The target is a DUF1922 domain-containing protein from Methanomicrobiaceae.

Target sequence: MYLILKCPGCSTFTYVDKYSPQRLCPQCGEIIDVAGATIYLEVSDYRLAESIIAELKKYLTAQKRKDLTEEEREQIRKEYAEWMKQTLLNPEKSNDSKKMTKIIES

Starting nanobody, numbered sequentially along the chain: DVQLVESGGGLVQAGGSLRLSCAASGFTLGGYSSYWGRQAPGKGREWVSGIFGLVPVTAYASSVKGRFTISRDNAKNTLYLQMNNLKPEDTALYYCAKGEVSGGSGRLYWGQGTQVTVSS

Predicted structure:
């Protein structure tokens, strides 16, 4: 499981392994305190996390903004939850988490 | 009023291509997730592809990945599905759908569909 977050130290968007004992920011090198970080999403596929971060950076750059609002963060969480529901309703995916991950991968 | 109007379906030979369009009105596509689904004769509706509303990440069913491409033009408020290397098993009524981010039901709002028929 991977957490998409904004590093509290340097404000870069990154993802971390939820269960890793040590979570370093790739930009500033500080240890990320997950309890103090804004969590955007929890996903099971790091490639999906990378895709979300890439698109998020493009969106914010185009808007000349540095972050989403709380409403926008809640919107992406609801969109992800809806996607998970749609993939579970597909008969060929019958609750296989690896298959669900492959469906979600862009 | 929320409205989704699909177009671009038709009869095509196996190996051919079609581009489906879904014109949206009554809402902005960038505010919601959008989906393509399909229903073959005698089968249930299946999910084909989706795109996030705010952050436009895409996803595909395994049966179409590498052949189909979802895209969105926010200026035209239109969703697209480019279908390449079509197969007879792709024959179906294709629907676009709007996700629901409020209310929490997980229900989609579906259009009326456009028919795609792939002959061998």
């Amino acid at each position: 499981m991977y957490l998409i977050l904004k590093c509290p130290g340097c404000s870069t968007f990154t993802y971390v392994d939820k269960y890793s004992p040590q979570r370093l920011c790739p930009q500033c090198g500080e240890i990320i305190d997950v309890a103090g970080a804004t969590i955007y999403l929890e996903v099971s596929d790091y490639r999906l996390a990378e895709s979300i971060i890439a698109e998020l950076k493009k969106y914010l750059t185009a808007q000349k903004r540095k972050d989403l609002t709380e409403e926008e963060r809640e919107q992406i969480r609801k969109e992800y939850a809806e996607w998970m529901k749609q993939t579970l309703l597909n008969p060929e995916k019958s609750n296989d988490s690896k298959k669900m991950t492959k469906i979600i991968e862009s | 009023d929320v409205q989704l109007v699909e177009s671009g379906g038709g009869l095509v030979q196996a190996g051919g291509s079609l581009r489906l369009s879904c014109a949206a009105s009554g809402f902005t596509l960038g505010g919601y997730s959008s989906y393509w689904g399909r229903q073959a004769p005698g089968k249930g509706r299946e999910w084909v592809s989706g795109i996030f509303g705010l952050v436009p990440v895409t996803a595909y069913a395994s049966s179409v990945k590498g052949r189909f491409t979802i895209s969105r033009d926010n200026a035209k408020n239109t969703l697209y599905l480019q279908m390449n290397n079509l197969k007879p098993e792709d024959t179906a009524l294709y629907y676009c759908a709007k996700g629901e981010v409020s209310g929490g039901s997980g229900r989609l709002y579906w259009g009326q569909g456009t028919q795609v028929t792939v002959s061998s």

All structures and binding outcomes described here come from computational prediction, and none has been measured experimentally.

The first step, p.Gly31Ser/p.Val55Ile in the binder, is predicted to boost binding. In CDR1, position 31 keeps its backbone hydrogen bond to target Gln75. In CDR2, isoleucine retains valine's packing against target Glu55 and Leu56 and also reaches Tyr59. The extra carbon plausibly buries more nonpolar surface, although the replacements are not tested separately. This variant becomes the incumbent, the design on which further steps build.

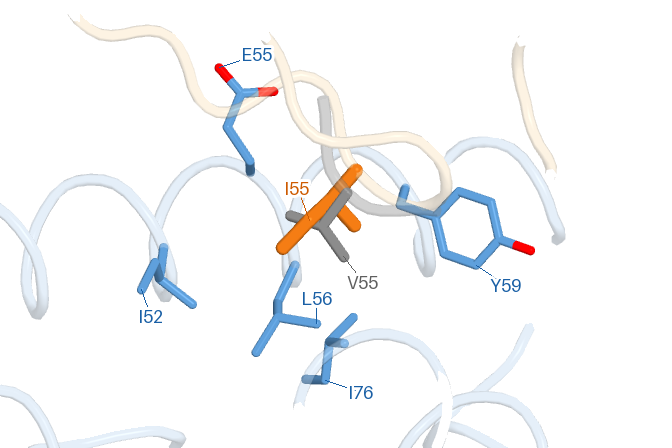
The p.Val55Ile site, with the old side chain in gray, the new one in orange, and target residues including Glu55, Leu56 and Tyr59 in blue. In every panel, a dashed line is a polar contact in that particular model; a bond that most other predictions lack is treated as absent in the text.

With p.Gly106Ser/p.Leu108Tyr, the nanobody is predicted to bind worse. Tyr108 in CDR3 forms hydrogen bonds to target Glu82 and Lys85, but target Gln86 loses both the leucine's packing and the glycine's backbone hydrogen bond. The binder shifts, and its Tyr35 stops bonding to target Glu82. The new polar contacts apparently fail to repay these losses, so the incumbent stays.

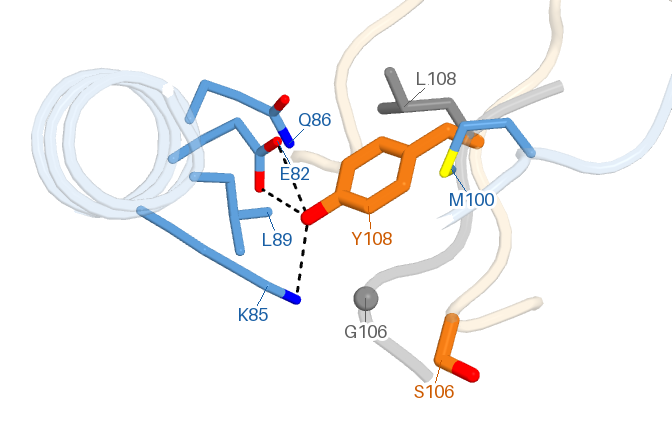
Replacements p.Gly106Ser/p.Leu108Tyr beside target Glu82, Lys85 and Gln86.

The step p.Phe52Leu/p.Glu100Asp is predicted to be advantageous. Binder Phe52 lies against target Tyr80 and Trp83, whereas leucine meets Glu79 and Trp83. Binder Asp100 preserves the backbone hydrogen bond to target Glu82. Binder Ile55 gains contact with target Ile52, and binder Val101 with target Glu79, while binder Trp47 leaves target Gln86. Smaller side chains may let their neighbours settle closer. Both replacements are carried forward.

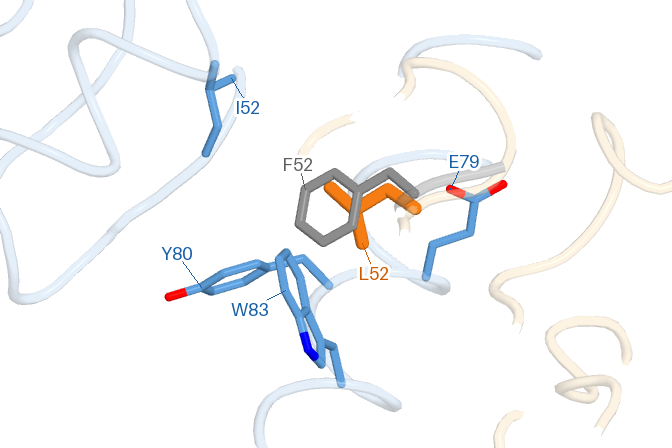
The p.Phe52Leu site with target Glu79, Tyr80 and Trp83.

Introducing p.Pro56Gly/p.Leu108Tyr is predicted to diminish binding greatly. Glycine gives up most of proline's contact with target Glu55, and tyrosine trades leucine's packing for a hydrogen bond to target Glu82. The binder moves, losing the Tyr35 hydrogen bond and some packing by Leu54 and Ile55. Both variants bearing Tyr108 fare poorly, which casts suspicion on it, though a looser CDR2 could contribute.

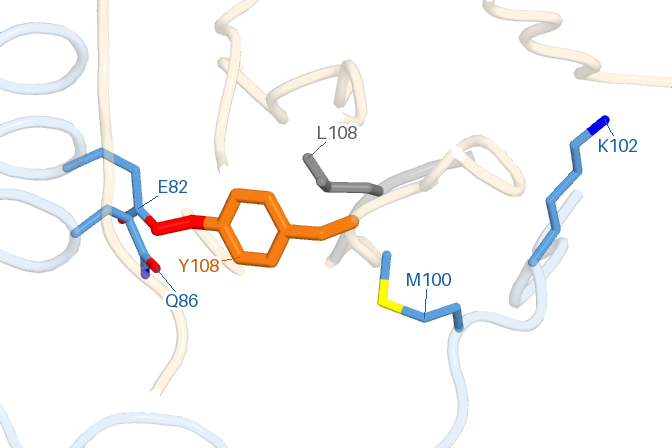
The p.Leu108Tyr site near target Glu82 and Gln86.

The pair p.Ser34Met/p.Gly99Ala is predicted to be severely damaging. Direct contacts do not explain this: before and after, position 34 has no stable partner and position 99 only grazes target Glu82. The effect may be indirect, since binder Tyr35, Leu54 and Ile55 lose their respective contacts with target Glu82, Leu68 and Ile52. The incumbent is unchanged.

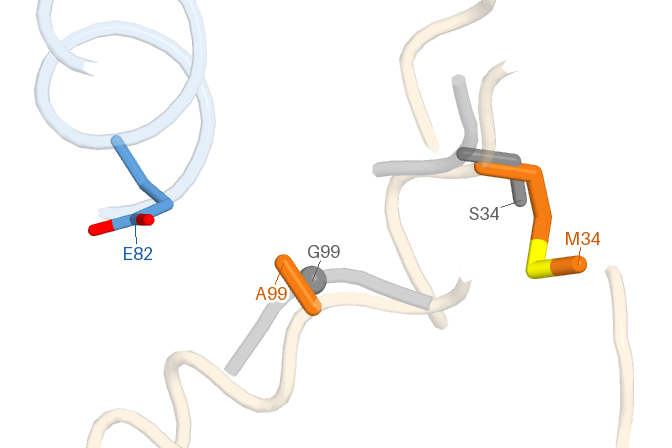
Replacements p.Ser34Met/p.Gly99Ala with target Glu82.

The variant p.Ser33Gly/p.Gly99Ala is predicted to bind better and becomes the incumbent. Where serine only brushes the target, Gly33 makes a backbone hydrogen bond to target Glu79, and Ala99 now rests against target Glu82. The binder shifts, bringing its framework Trp47 onto target Trp83, Gln86 and Ile104, at the cost of some contacts by binder Leu52 and Leu54. Removing the serine side chain may allow a closer approach. The result also suggests that alanine alone does not explain the preceding setback.

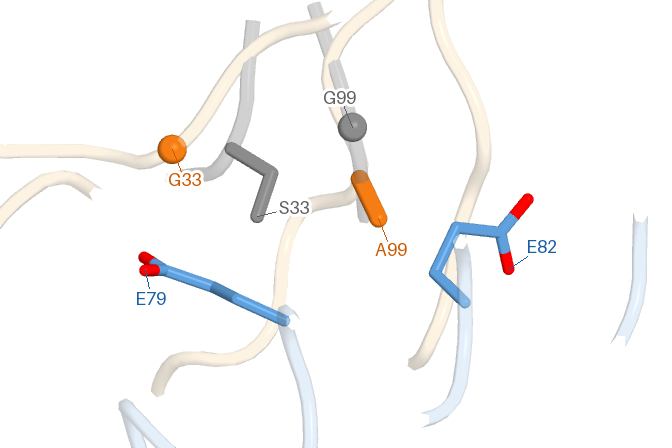
Replacements p.Ser33Gly/p.Gly99Ala beside target Glu79 and Glu82.

Binding is predicted to diminish sharply with p.Gly33Arg/p.Ala99Lys. Arginine forms salt bridges with target Glu79 and Glu82, but lysine finds no lasting partner and the nanobody adopts a different pose. Complementary charge seems insufficient here, perhaps because these long side chains cannot both fit the incumbent's arrangement.

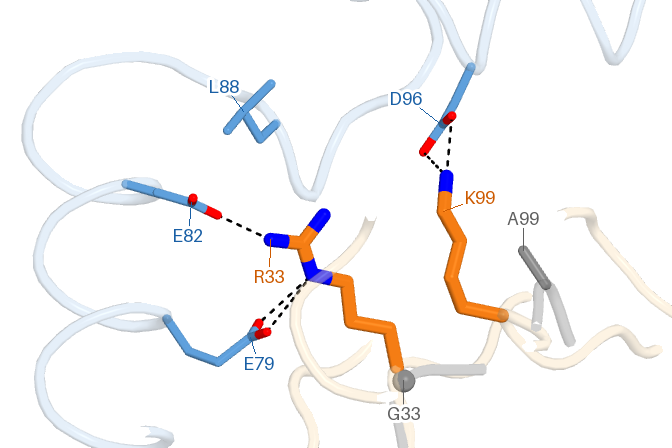
Replacements p.Gly33Arg/p.Ala99Lys near target Glu79 and Glu82, with the old binder superimposed on the new pose.

The step p.Leu52Met/p.Val101Leu is predicted to be tolerated, with no clear gain. Methionine extends beyond target Trp83 to Ile76 and Tyr80, while Leu101 keeps target Lys78 and exchanges Glu79 for Gln75. Binder Leu54 loses target Leu68, possibly offsetting the added packing. Neither replacement is kept.

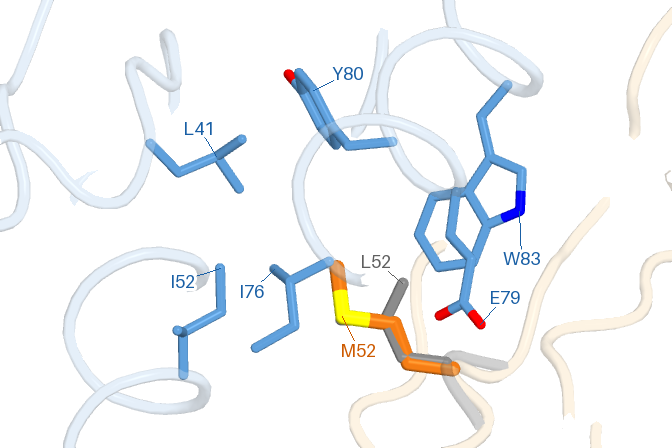
The p.Leu52Met site among target Ile76, Tyr80 and Trp83.

A nanobody carrying p.Ser34Asp/p.Leu54Asn is predicted to bind far worse. It cannot be placed reliably, so its contacts are unknown. In the incumbent, Leu54 nestles among target Tyr59, Leu68, Glu72 and Ile76. A polar amide would probably suit this largely hydrophobic patch poorly, although the new charge at binder position 34 may also matter.

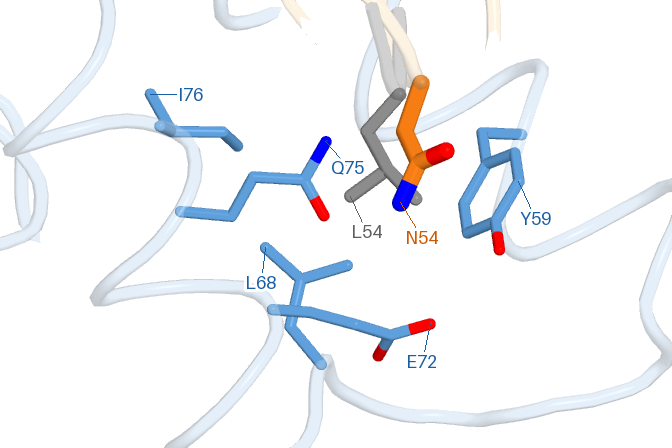
The p.Leu54Asn site, superimposed on the incumbent's pose, with target Tyr59, Leu68 and Ile76.

Predicted binding is essentially unchanged by p.Leu52Met/p.Val101Ile. Methionine adds target Ile76 to the Trp83 contact, and isoleucine touches target Gln75 and Lys78 in place of Lys78 and Glu79. Both binder positions appear to accept several aliphatic shapes, and the incumbent stands.

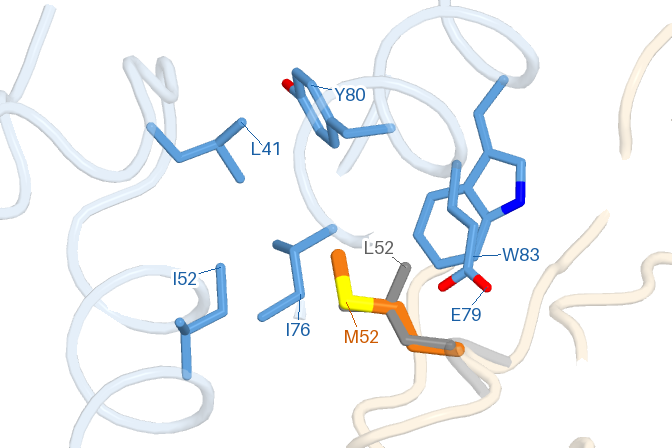
The p.Leu52Met site beside target Ile76 and Trp83.

The combination p.Leu54Trp/p.Gly104Trp is predicted to be highly damaging. No dependable pose emerges. An indole may be too large for the patch that holds binder Leu54, or may disturb CDR3 where Gly104 just skims target Lys78. The paired change cannot distinguish these possibilities.

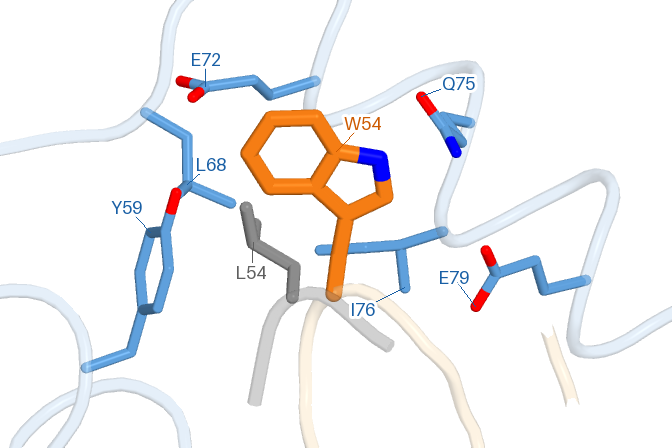
The p.Leu54Trp site with target Tyr59, Leu68, Glu72 and Ile76.

With p.Gly33Arg/p.Gly50Ser, binding is predicted to diminish greatly, and the placement is again uncertain. In the incumbent, Gly33 bonds through its backbone to target Glu79, and Gly50 lies at the edge of target Trp83. A side chain at either position could crowd the interface.

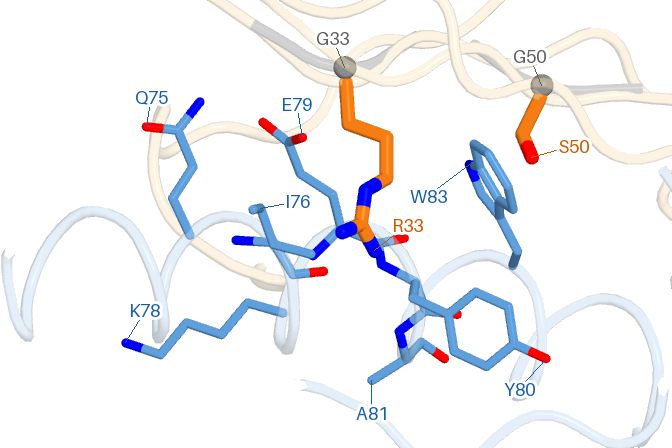
Replacements p.Gly33Arg/p.Gly50Ser, superimposed on the incumbent's pose, near target Glu79 and Trp83.

The variant p.Gly33Ser/p.Gly53Ile is predicted to bind much worse. Both new side chains touch target Glu79, but only position 53 keeps its backbone bond there. As the binder shifts, its Ser31 loses the bond to target Gln75, and its Tyr35 loses the bond to target Glu82 and packing on Trp83. Because earlier incumbents accommodate Ser33, bulk at position 53 is the likelier cause.

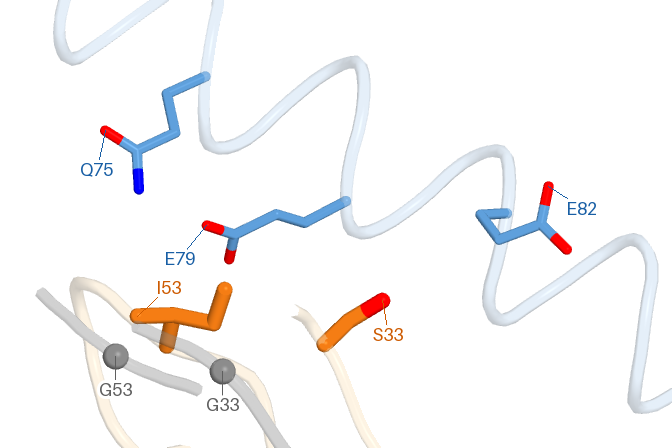
Replacements p.Gly33Ser/p.Gly53Ile with target Gln75, Glu79 and Glu82.

The step p.Leu52Met/p.Ala99Leu is predicted to be roughly neutral. Methionine again reaches target Ile76 and Tyr80, and leucine spreads from target Glu82 to Lys78 and Glu79. Other gains include a backbone bond from binder Gly104 to target Lys78, while binder Val101 loses target Glu79. The broader contact brings no evident advantage, and the pair is not adopted.

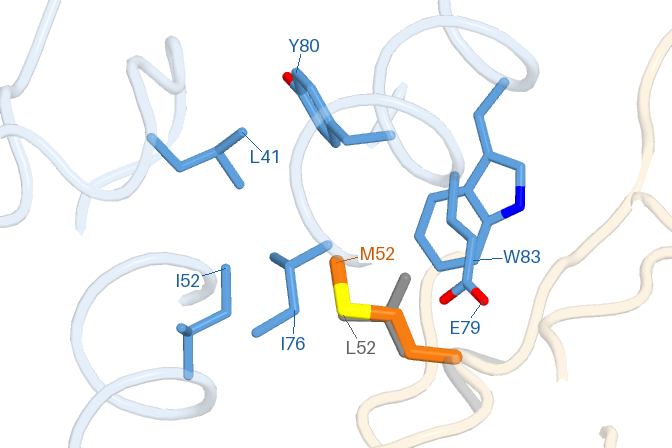
The p.Leu52Met site with target Ile76, Glu79, Tyr80 and Trp83.

Little change in binding is predicted for p.Ser31Asn/p.Val101Leu. Asparagine keeps the bond to target Gln75, as is reasonable for a backbone interaction. Leu101 adds packing on that same glutamine, but binder Ala99 loses target Glu82. The incumbent remains.

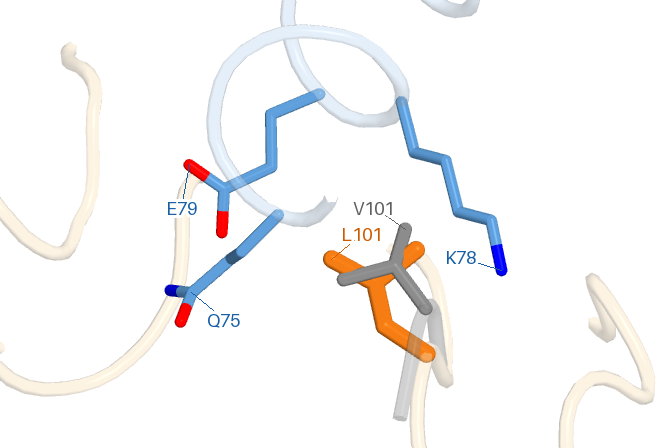
The p.Val101Leu site beside target Gln75, Lys78 and Glu79.

The replacements p.Ser31Arg/p.Gly53Lys are predicted to be strongly damaging. Arg31 has no persistent target contact, and Lys53 retains the backbone bond to target Glu79 without adding a salt bridge. The binder shifts, and its Tyr35, Trp47 and Ile55 lose contacts with target Glu82, Ile104 and Leu56, respectively. Bulk may outweigh any attraction to this acidic surface.

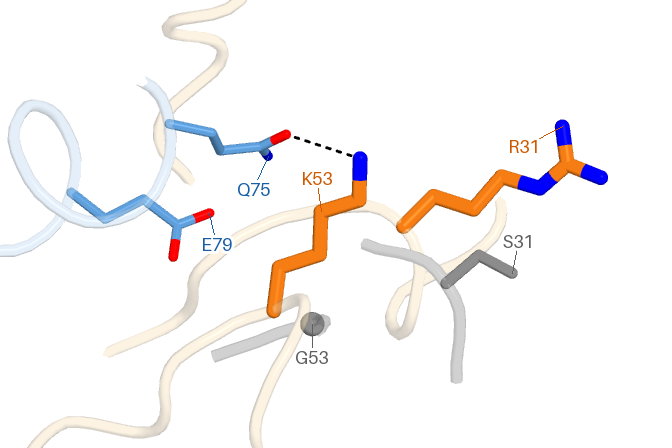
Replacements p.Ser31Arg/p.Gly53Lys near target Gln75 and Glu79.

The pair p.Ser31Asp/p.Ala99Leu is predicted to be tolerated, leaving the incumbent in place. Aspartate preserves the backbone bond to target Gln75, and leucine covers target Lys78, Glu79 and Glu82. Once more, binder Gly104 bonds to target Lys78 while binder Val101 leaves target Glu79, suggesting that contacts are mostly redistributed.

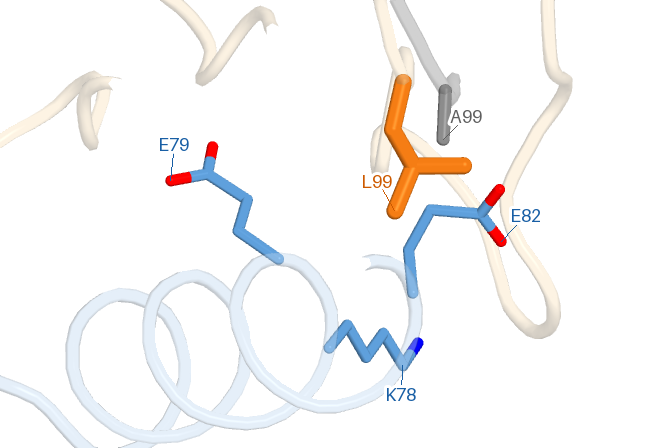
The p.Ala99Leu site with target Lys78, Glu79 and Glu82.

With p.Gly53Ala/p.Val57Gln, the nanobody is predicted to bind far worse. Glutamine gives up valine's contact with target Glu55, but reaches Leu48 and hydrogen bonds to Ser51 and the Ile52 backbone. Alanine keeps the backbone bond to target Glu79, yet binder Tyr35 loses its hydrogen bond and binder Pro56 its packing. Even a methyl group may be too much at position 53, though the glutamine could equally be responsible.

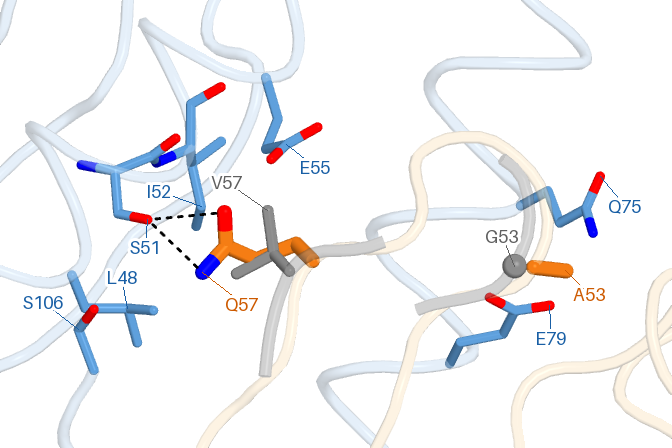
Replacements p.Gly53Ala/p.Val57Gln with target Leu48, Ser51, Ile52 and Glu79.

The best design overall carries p.Gly31Ser/p.Ser33Gly/p.Phe52Leu/p.Val55Ile/p.Gly99Ala/p.Glu100Asp. It is predicted to bind far better than the starting nanobody, and its interface is modelled with confidence.

Final sequence: DVQLVESGGGLVQAGGSLRLSCAASGFTLGSYGSYWGRQAPGKGREWVSGILGLIPVTAYASSVKGRFTISRDNAKNTLYLQMNNLKPEDTALYYCAKADVSGGSGRLYWGQGTQVTVSS

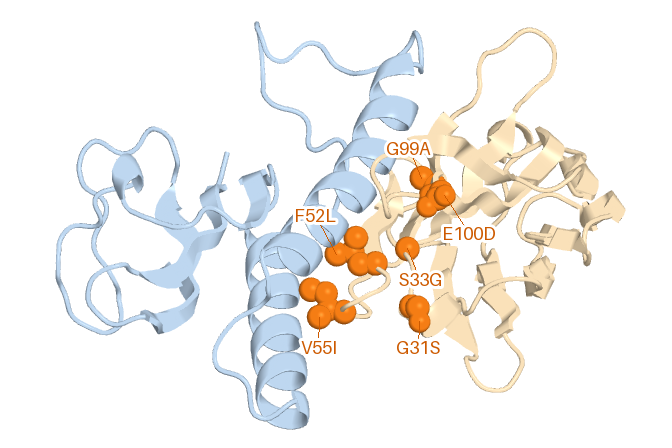
The final complex, with the target in pale blue, the binder in pale orange and side chains that differ from the start as orange spheres.

Against this target, the predictions favor medium-sized hydrophobic side chains in CDR2: Leu54 and Ile55 around target Tyr59 and Ile76, Pro56 and Val57 beside target Glu55, and leucine or methionine at 52 on target Trp83. Binder Tyr35 and Trp47 also pack on that tryptophan, and the hydrogen bond from Tyr35 to target Glu82 disappears in many poorer variants. Framework Tyr60, Ser62 and Lys65 hold the target's C-terminal tail, while binder Lys43 pairs with target Glu92, although none of these is varied.

Near target Gln75 and Glu79, the predictions favor backbone hydrogen bonds, with glycine at binder positions 33 and 53 and a small polar residue at 31. Alanine or leucine suits binder position 99, and valine, leucine or isoleucine suits 101. Since all replacements come in pairs, the warnings are inferences: avoid long basic side chains facing the target's acidic patch, tyrosine at binder position 108, methionine or aspartate at 34, and polar or oversized residues at 54. New hydrogen bonds and salt bridges do not by themselves improve predicted binding, and must be weighed against the contacts they displace.